# Substitutions in a nanobody against an SprT-like family protein

The starting design is a 125-residue nanobody modelled against an SprT-like family protein from the FCB group of bacteria.

Target: MNIPSAEYFEVFLDKIYHCKKPFEVKVRDRMPKTRMGSYSPSFYRINIYSKWIVACPLEEIAIHEYAHHIHWTEHEGHRRKGDDRMHGKNFWRIYSALMSNAIRLGLYNDNLIEDIVTK

Starting nanobody: QVQLVESGGGSVQAGGSLRLSCAASGTTSSIYSIGWFRQAPGKEREGVAALYIFSGYTYYADSVKGRFTVSLDNAKNTVYLQMNSLKPEDTALYYCAAFIPRYGDSSSLNFKSYWGQGTQVTVSA

The predicted pose of the binder on its target:
């Protein structure tokens, strides 16, 4: 099985970090023109566009969008200013922490982490 | 800009093999991944294989797993798709694409993509 279920991602992300605010995952069998994933703050929803597995591992997409959920709900991401802008310093701090936890827990291959750090 | 040129397509009988090449030129150092796609007449385009350049991790669609292998020749900036045990159902126009993640103002994980012209593979019964 190459495309995991929404439940797989929900368990995967919760094992990495238990966010106090609930979230849901939708695995959408689509290739939007430029998006590999998205986060909808209004619904606490992570979207994974699974046909884009040919461009990016789906677990990496999931972790990226989960960082938005945590940033929005447990930190100051709703302000969308300065270090709390959409892809500002605090987003990248949260993302890096999630990736480190995933690797330490053996949930994610550390060979895939390098691209994020170089940005 | 990145330019991609596919080659290696052709006609083969079922059970045969072909190797496709995807030669990349231009500003290739920023490519995160190379994907192989195919489209048969009257069908939607589908992703069949991918290589994530820095990790070496690969992906294969279920329909080709165990038969197709992706590899990279860094010296030539060329990604290969080795296709073994070919079936008539593999008949399609095969494309490669290169992907570069983009980080903008939205929460979306975006990318920029570059596509080759395609190379035809025809597998006869």
């Amino acid at each position: 099985m190459n495309i995991p279920s929404a439940e797989y991602f929900e368990v995967f992300l919760d094992k990495i970090y238990h966010c106090k605010k609930p979230f849901e995952v939708k695995v959408r069998d689509r290739m939007p023109k430029t998006r590999m994933g998205s986060y909808s703050p209004s619904f606490y929803r992570i979207n994974i566009y699974s046909k884009w597995i040919v461009a990016c591992p789906l677990e990496e997409i999931a972790i990226h969008e989960y960082a938005h959920h945590i940033h929005w709900t447990e930190h100051e991401g709703h302000r969308r200013k300065g270090d709390d802008r959409m892809h500002g310093k605090n987003f990248w701090r949260i993302y890096s922490a999630l990736m480190s936890n995933a690797i330490r827990l053996g949930l994610y291959n550390d060979n895939l982490i390098e691209d994020i750090v170089t940005k | 800009q990145v330019q991609l040129v596919e080659s290696g397509g052709g006609s083969v009988q079922a059970g045969g093999s072909l190797r496709l090449s995807c030669a990349a030129s231009g500003t290739t150092s920023s490519i995160y991944s190379i994907g192989w796609f195919r489209q048969a007449p009257g069908k939607e385009r589908e992703g069949v294989a991918a290589l994530y350049i820095f990790s070496g991790y690969t992906y294969y669609a279920d329909s080709v797993k165990g038969r197709f292998t992706v590899s990279l020749d860094n010296a030539k900036n060329t990604v290969y798709l080795q296709m073994n045990s070919l079936k008539p159902e593999d008949t399609a126009l095969y494309y490669c694409a290169a992907f570069i993640p983009r980080y903008g103002d939205s929460s979306s994980l975006n990318f920029k993509s570059y596509w080759g012209q395609g190379t035809q593979v025809t597998v006869s019964a």

Numbering runs sequentially along each chain, not by an antibody scheme. The binder's CDR3 lies along target Thr34 to Tyr39, making backbone hydrogen bonds through Leu109 and Phe111 and reaching the helix that carries target His64 and His68. CDR1, CDR2 and framework Phe37 gather around target Ile53 to Pro57. Every structure here, like every gain, loss or unchanged result, is computed rather than measured.

## Trial 1: Y32F and S108W

Binder Tyr32 in CDR1 rests against target Cys56 and Pro57 and hydrogen-bonds to Glu60, while binder Ser108 in CDR3 touches target Arg35. With both replaced, predicted affinity falls, and the starting design remains the current lead. The variant has no reliable pose. Losing the hydroxyl that bonds to Glu60 could be responsible, as could tryptophan's bulk.

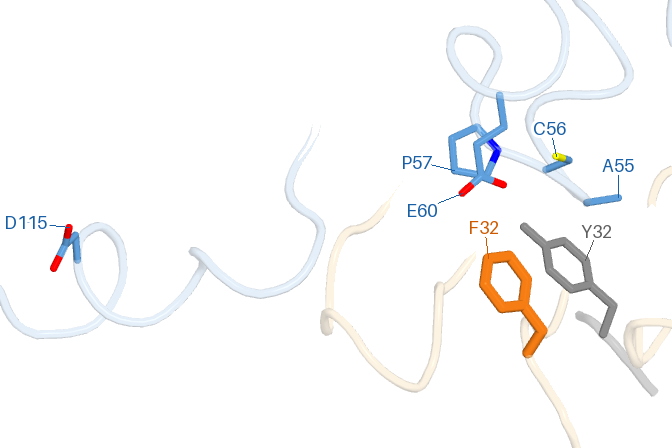
Y32F near target Cys56, Pro57 and Glu60, with the old side chain gray, the new one orange and target residues blue. Dashes in these pictures mark polar contacts in a single prediction; the text goes by what most predictions agree on, which may be fewer bonds.

## Trial 2: G35K

Binder Gly35 in CDR1 only grazes target Val54. Lysine here brings a large predicted loss and is dropped. No dependable pose emerges, possibly because a site occupied by glycine has no room for a long, charged side chain.

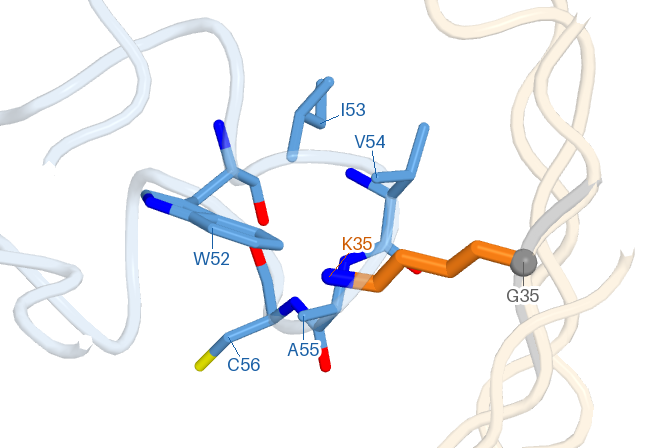
G35K laid onto the earlier design's pose, beside target Trp52 to Cys56.

## Trial 3: S33R

Binder Ser33 in CDR1 hydrogen-bonds to the backbone of target Ala55. The modelled interface deteriorates sharply with arginine, so serine stays. The variant cannot be placed with confidence, but a much longer side chain probably cannot reproduce serine's close approach to the backbone.

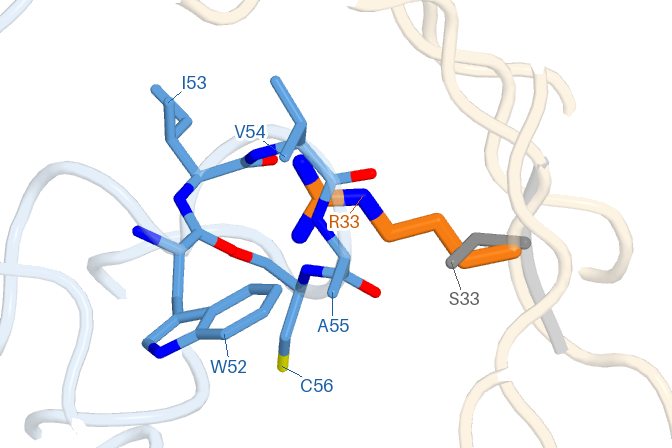
S33R superimposed on the earlier pose, near target Val54, Ala55 and Cys56.

## Trial 4: F111W

Binder Phe111 contacts target Thr34, Met36 and Trp52, and its backbone bonds to that of Thr34. The tryptophan variant is predicted to bind more weakly and is set aside. Its pose is uncertain; the larger ring may fit poorly among these neighbours.

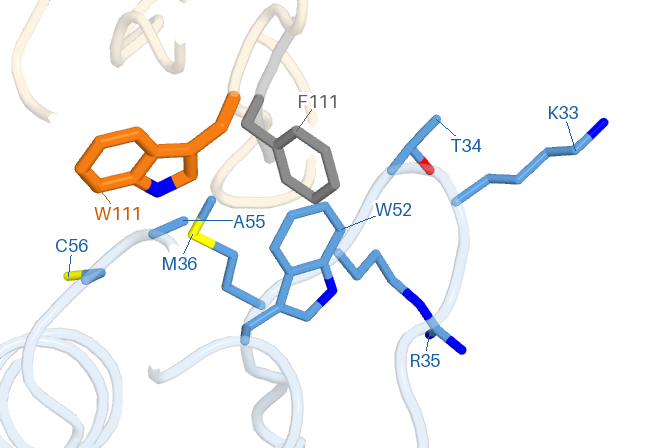
F111W among target Thr34, Met36 and Trp52.

## Trial 5: F111P

The same Phe111, with its ring contacts and backbone bond to target Thr34, now becomes proline. This is predicted to be harmful, and phenylalanine is retained. There is no trustworthy pose, but proline lacks both the aromatic ring and a backbone NH, either of which could matter.

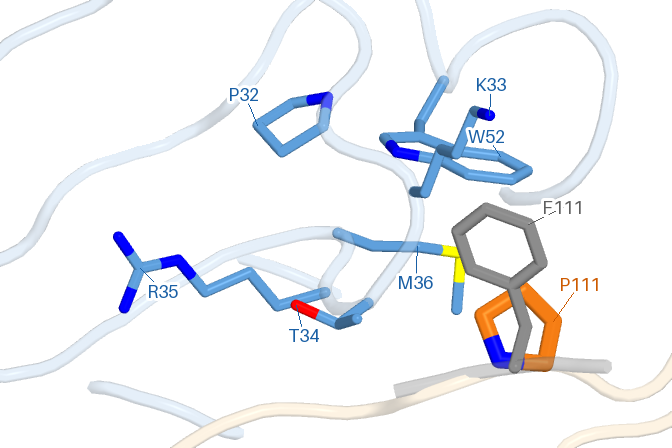
F111P with target Thr34, Arg35, Met36 and Trp52.

## Trial 6: Y103D and S108D

In CDR3, Tyr103 lies against target His64 and Trp92, and Ser108 against target Arg35. The two aspartates give a predicted loss and are discarded. No clear pose results. Removing an aromatic surface or bringing negative charge near target Glu65 might be the cause, but the pair does not separate them.

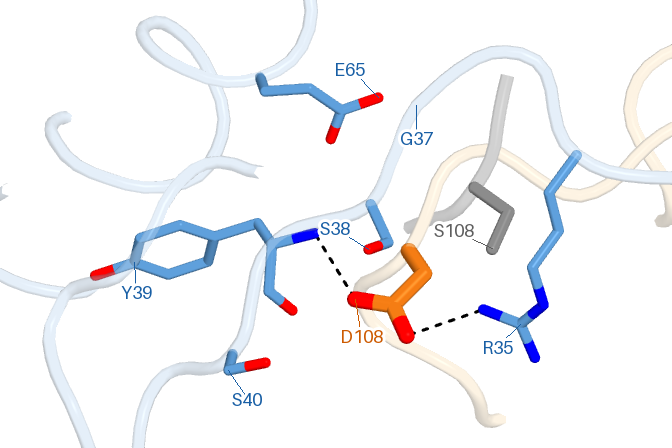
S108D near target Arg35, Ser38 and Glu65.

## Trial 7: F99Y

Binder Phe99 in CDR3 sits against target Trp52 and Ala55. Predicted affinity rises with tyrosine, and this variant becomes the current lead.

Tyr99 keeps the same partners, but the pose shifts: binder Asn110 now touches target Thr34 and bonds to its backbone, and binder Phe111 reaches target Ala55. The added hydroxyl shows no hydrogen bond to the target, so the benefit may come indirectly from how CDR3 settles.

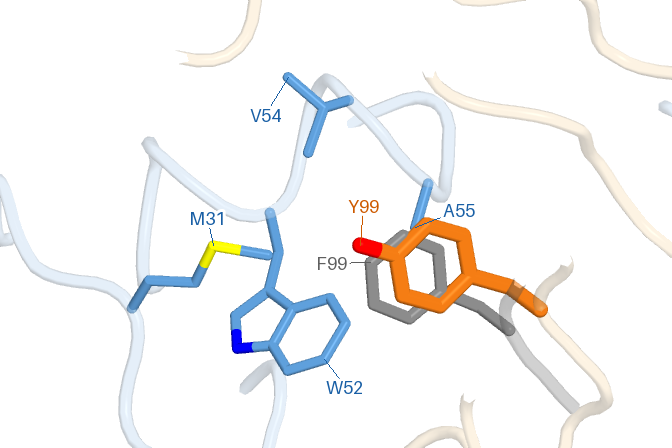
F99Y beside target Trp52 and Ala55.

## Trial 8: S33I

In the current lead, Ser33 both nestles against target Ala55 and bonds to its backbone. Isoleucine is predicted to be very harmful and is not kept. The pose is unresolved. Like arginine, isoleucine adds bulk and removes the hydroxyl, suggesting that this site needs a small hydrogen-bonding residue.

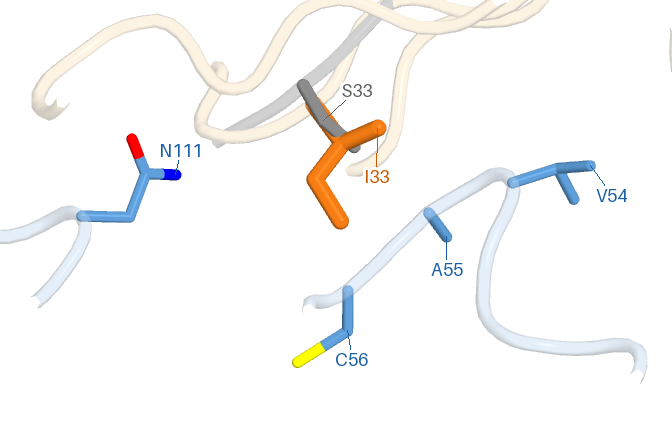
S33I overlaid on the earlier pose, with target Val54, Ala55 and Cys56.

## Trial 9: Y103F

Binder Tyr103 now contacts target His64, His87 and Trp92. On changing to phenylalanine, predicted affinity falls steeply, so tyrosine stays. No reliable pose is found, and the earlier contacts do not explain so large an effect. Both replacements tried here lack the phenolic hydroxyl, which may suit the polar histidines or support the loop's shape.

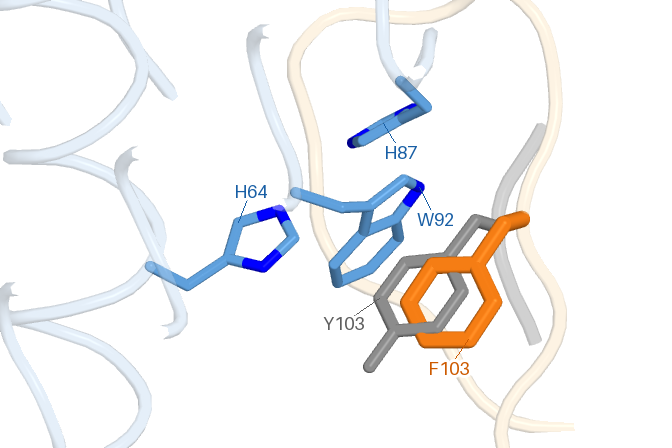
Y103F among target His64, His87 and Trp92.

## Trial 10: S107P

Binder Ser107 hydrogen-bonds to the backbone of target Tyr39, bonds through its own backbone to His68, and touches Met86. The modelled interface improves greatly with proline, which joins F99Y in the current lead.

Pro107 makes a backbone-to-backbone bond with target Tyr39 and fits against Tyr39, Pro41, His68 and Met86. The backbones of binder Asp105 and Ser108 gain bonds to target Arg80 and His87, respectively, and binder Tyr57 meets target Leu112. Meanwhile, binder Tyr32 loses target Pro57, and binder Asn110 loses its bond to Thr34. Proline probably fills a fairly nonpolar recess while stiffening the loop in a useful shape.

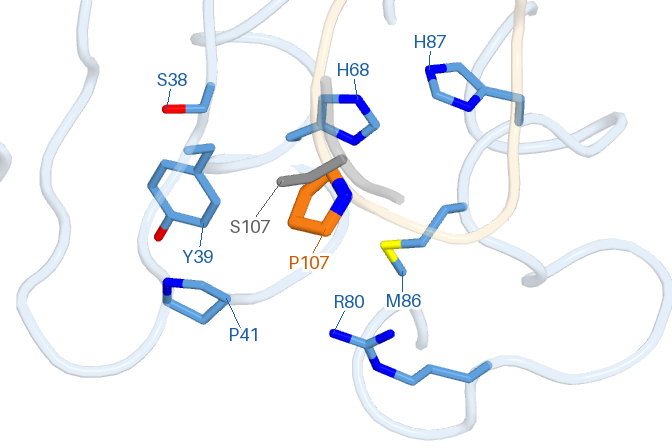
S107P surrounded by target Tyr39, Pro41, His68 and Met86.

## Trial 11: Y59K and P107F

Binder Tyr59 in CDR2 covers target Ile53 and Val54, while binder Pro107 occupies the recess by target Tyr39. This variant is predicted to bind more weakly, and neither substitution is kept.

Lys59 retains Ile53 but loses Val54. Phe107 keeps proline's partners and adds target Trp72 and Arg80, so wider contact does not guarantee a gain. The cost may lie in poorer hydrophobic cover at 59, a more flexible loop at 107, or both.

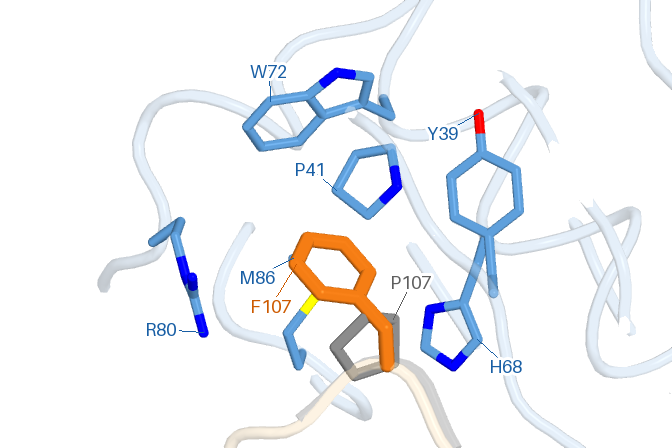
P107F with target Tyr39, Pro41, His68, Trp72, Arg80 and Met86.

## Trial 12: F111W

Tryptophan is now tried in the current lead, where Phe111 touches target Met36 and Ala55 and keeps its backbone bond to Thr34. The result is a large predicted loss, and the lead is unchanged. Again the pose is undetermined. A loss in both backgrounds strengthens the inference that this site is sized for phenylalanine.

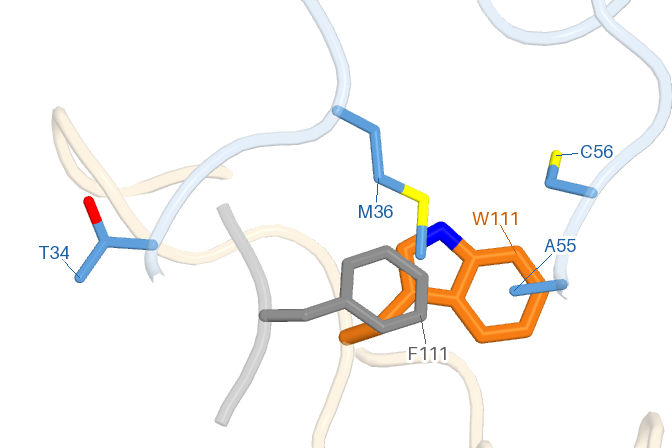
F111W near target Thr34, Met36 and Ala55.

## Trial 13: Y57R and P101I

Binder Tyr57 in CDR2 bonds to the backbone of target Asn109 and leans on Leu112; binder Pro101 in CDR3 has no persistent target contact. Together the substitutions are predicted to be helpful, and both enter the current lead.

Arg57 only brushes target Pro57 and Asn109, whereas Ile101 settles against target Met36. That hydrophobic contact is a plausible source of the gain, but neither substitution is tested alone, so the credit belongs to the pair.

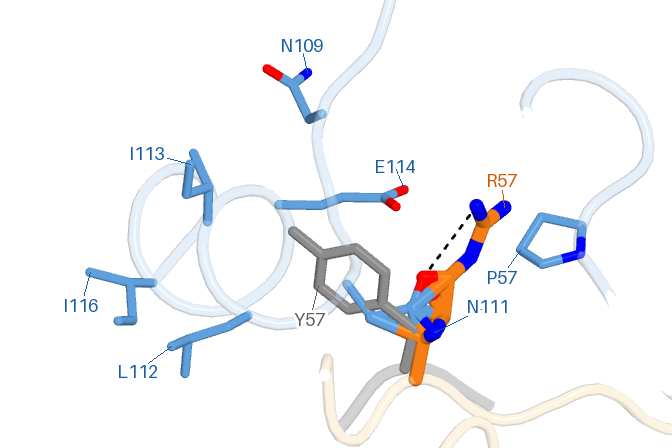
Y57R near target Pro57, Asn109 and Leu112.

## Trial 14: S106R

Binder Ser106 in CDR3 makes only glancing contact with target His68, Met86 and His87. Arginine is predicted to be harmless but offers no advantage, and is not carried forward. It skims the same residues, which suggests that this side chain points largely away from the interface.

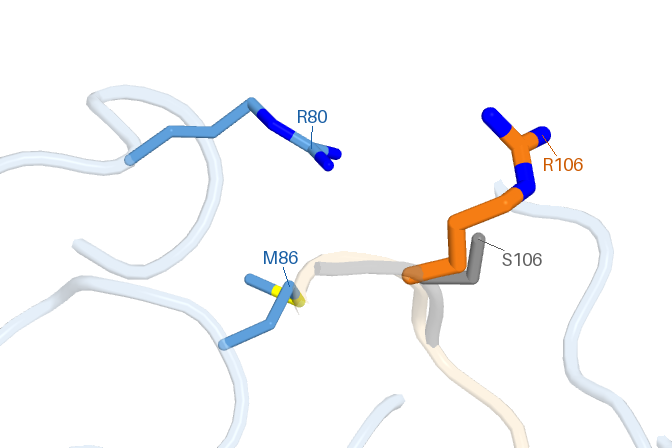
S106R beside target Arg80 and Met86.

## Trial 15: Y59F and Y99P

Binder Tyr59 rests on target Ile53 and Val54, and binder Tyr99 on target Trp52 and Ala55. The modelled interface deteriorates severely, so both tyrosines remain. No convincing pose is available. Proline removes an aromatic ring and could distort the base of CDR3, though the missing hydroxyl at 59 may also contribute.

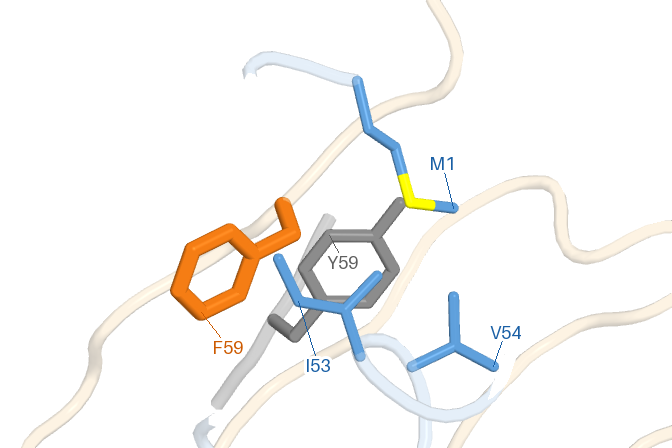
Y59F with target Met1, Ile53 and Val54.

## Trial 16: P107S

Binder Pro107, seated against target Tyr39, Pro41, His68 and Met86, reverts to serine. Predicted affinity falls, and proline is retained.

Ser107 keeps the backbone bond to Tyr39 and adds one from its side chain, but loses Pro41 and Met86. Neighbouring binder Ser108 also loses its backbone bonds to target His64, His68 and His87. This supports the idea that proline both fills the recess and organizes the adjacent backbone.

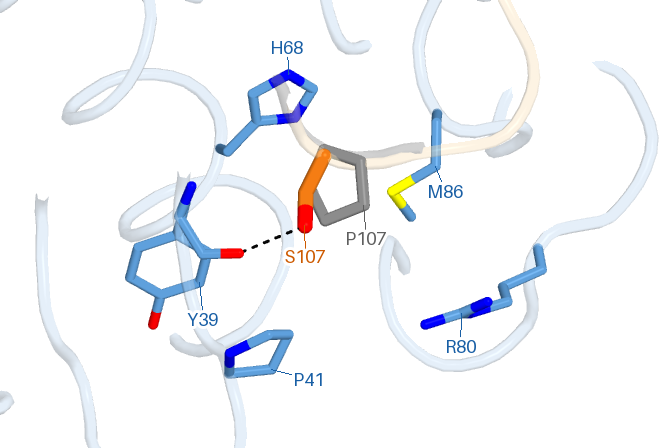
P107S among target Tyr39, Pro41, His68 and Met86.

## Trial 17: I34Q and G56S

Binder Ile34 in CDR1 has marginal contact with target Val54, and Gly56 in CDR2 has no consistent partner on the target. Predicted affinity is essentially unchanged, so the current lead stands. Neither new residue engages the target steadily, which probably explains the tolerance.

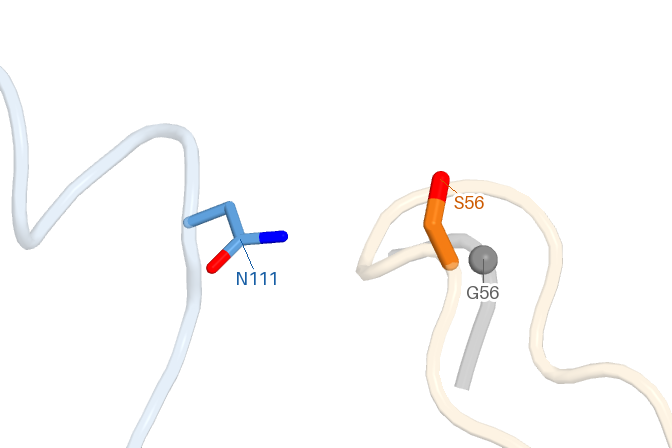
G56S near target Asn111.

## Trial 18: Y52I

Binder Tyr52 in CDR2 bonds to the backbone of target Ile53 and lies across Ala55, Cys56 and Pro57. With isoleucine, the design is predicted to bind far more weakly, and the substitution is rejected. Its pose is unreliable, but a shorter, branched side chain without a hydroxyl probably replaces neither the flat ring nor the hydrogen bond.

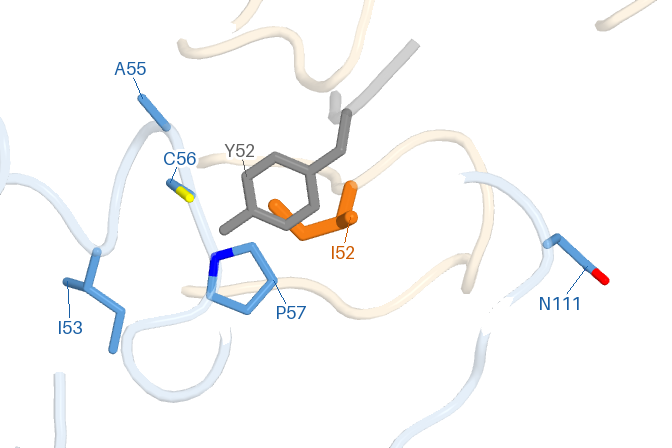
Y52I beside target Ile53, Ala55, Cys56 and Pro57.

## The final design: Y57R, F99Y, P101I and S107P

The best design overall carries these four substitutions. It is predicted to bind far more tightly than the start, and its interface is modelled with confidence.

Final nanobody: QVQLVESGGGSVQAGGSLRLSCAASGTTSSIYSIGWFRQAPGKEREGVAALYIFSGRTYYADSVKGRFTVSLDNAKNTVYLQMNSLKPEDTALYYCAAYIIRYGDSPSLNFKSYWGQGTQVTVSA

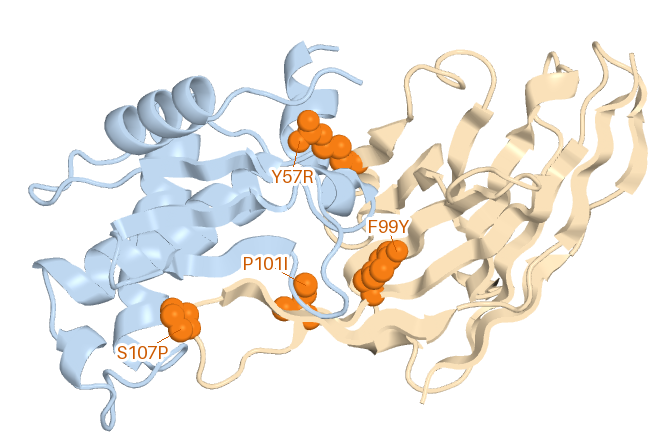
The final complex, with the target pale blue, the binder pale orange and the side chains that differ from the start as orange spheres.

## What this target wants from a binder

The predictions favor a CDR3 whose backbone is well placed to hydrogen-bond along target Thr34 to Tyr39 and to His64, His68 and His87. Proline at binder position 107 has the clearest support, having been tested in both directions. Around it, the models prefer tyrosine at 99 and 103 and phenylalanine at 111. Binder Leu109 sits centrally against target Met36, Ile61 and His64, although it is never varied, and binder Arg57 and Ile101 are supported only as a pair.

Against target Ile53 to Pro57, the predictions favor small binder residues, Ser33 and Gly35, alongside the ring and hydroxyl of Tyr52. Binder Tyr32 and Tyr59 also look worth keeping, though that evidence comes from paired substitutions.

The changes to avoid, by these predictions, are added bulk at binder positions 33, 35 and 111, proline at 111, and loss of tyrosine at 52 or 103. Positions 34, 56 and 106 tolerate the substitutions tried, with no predicted gain.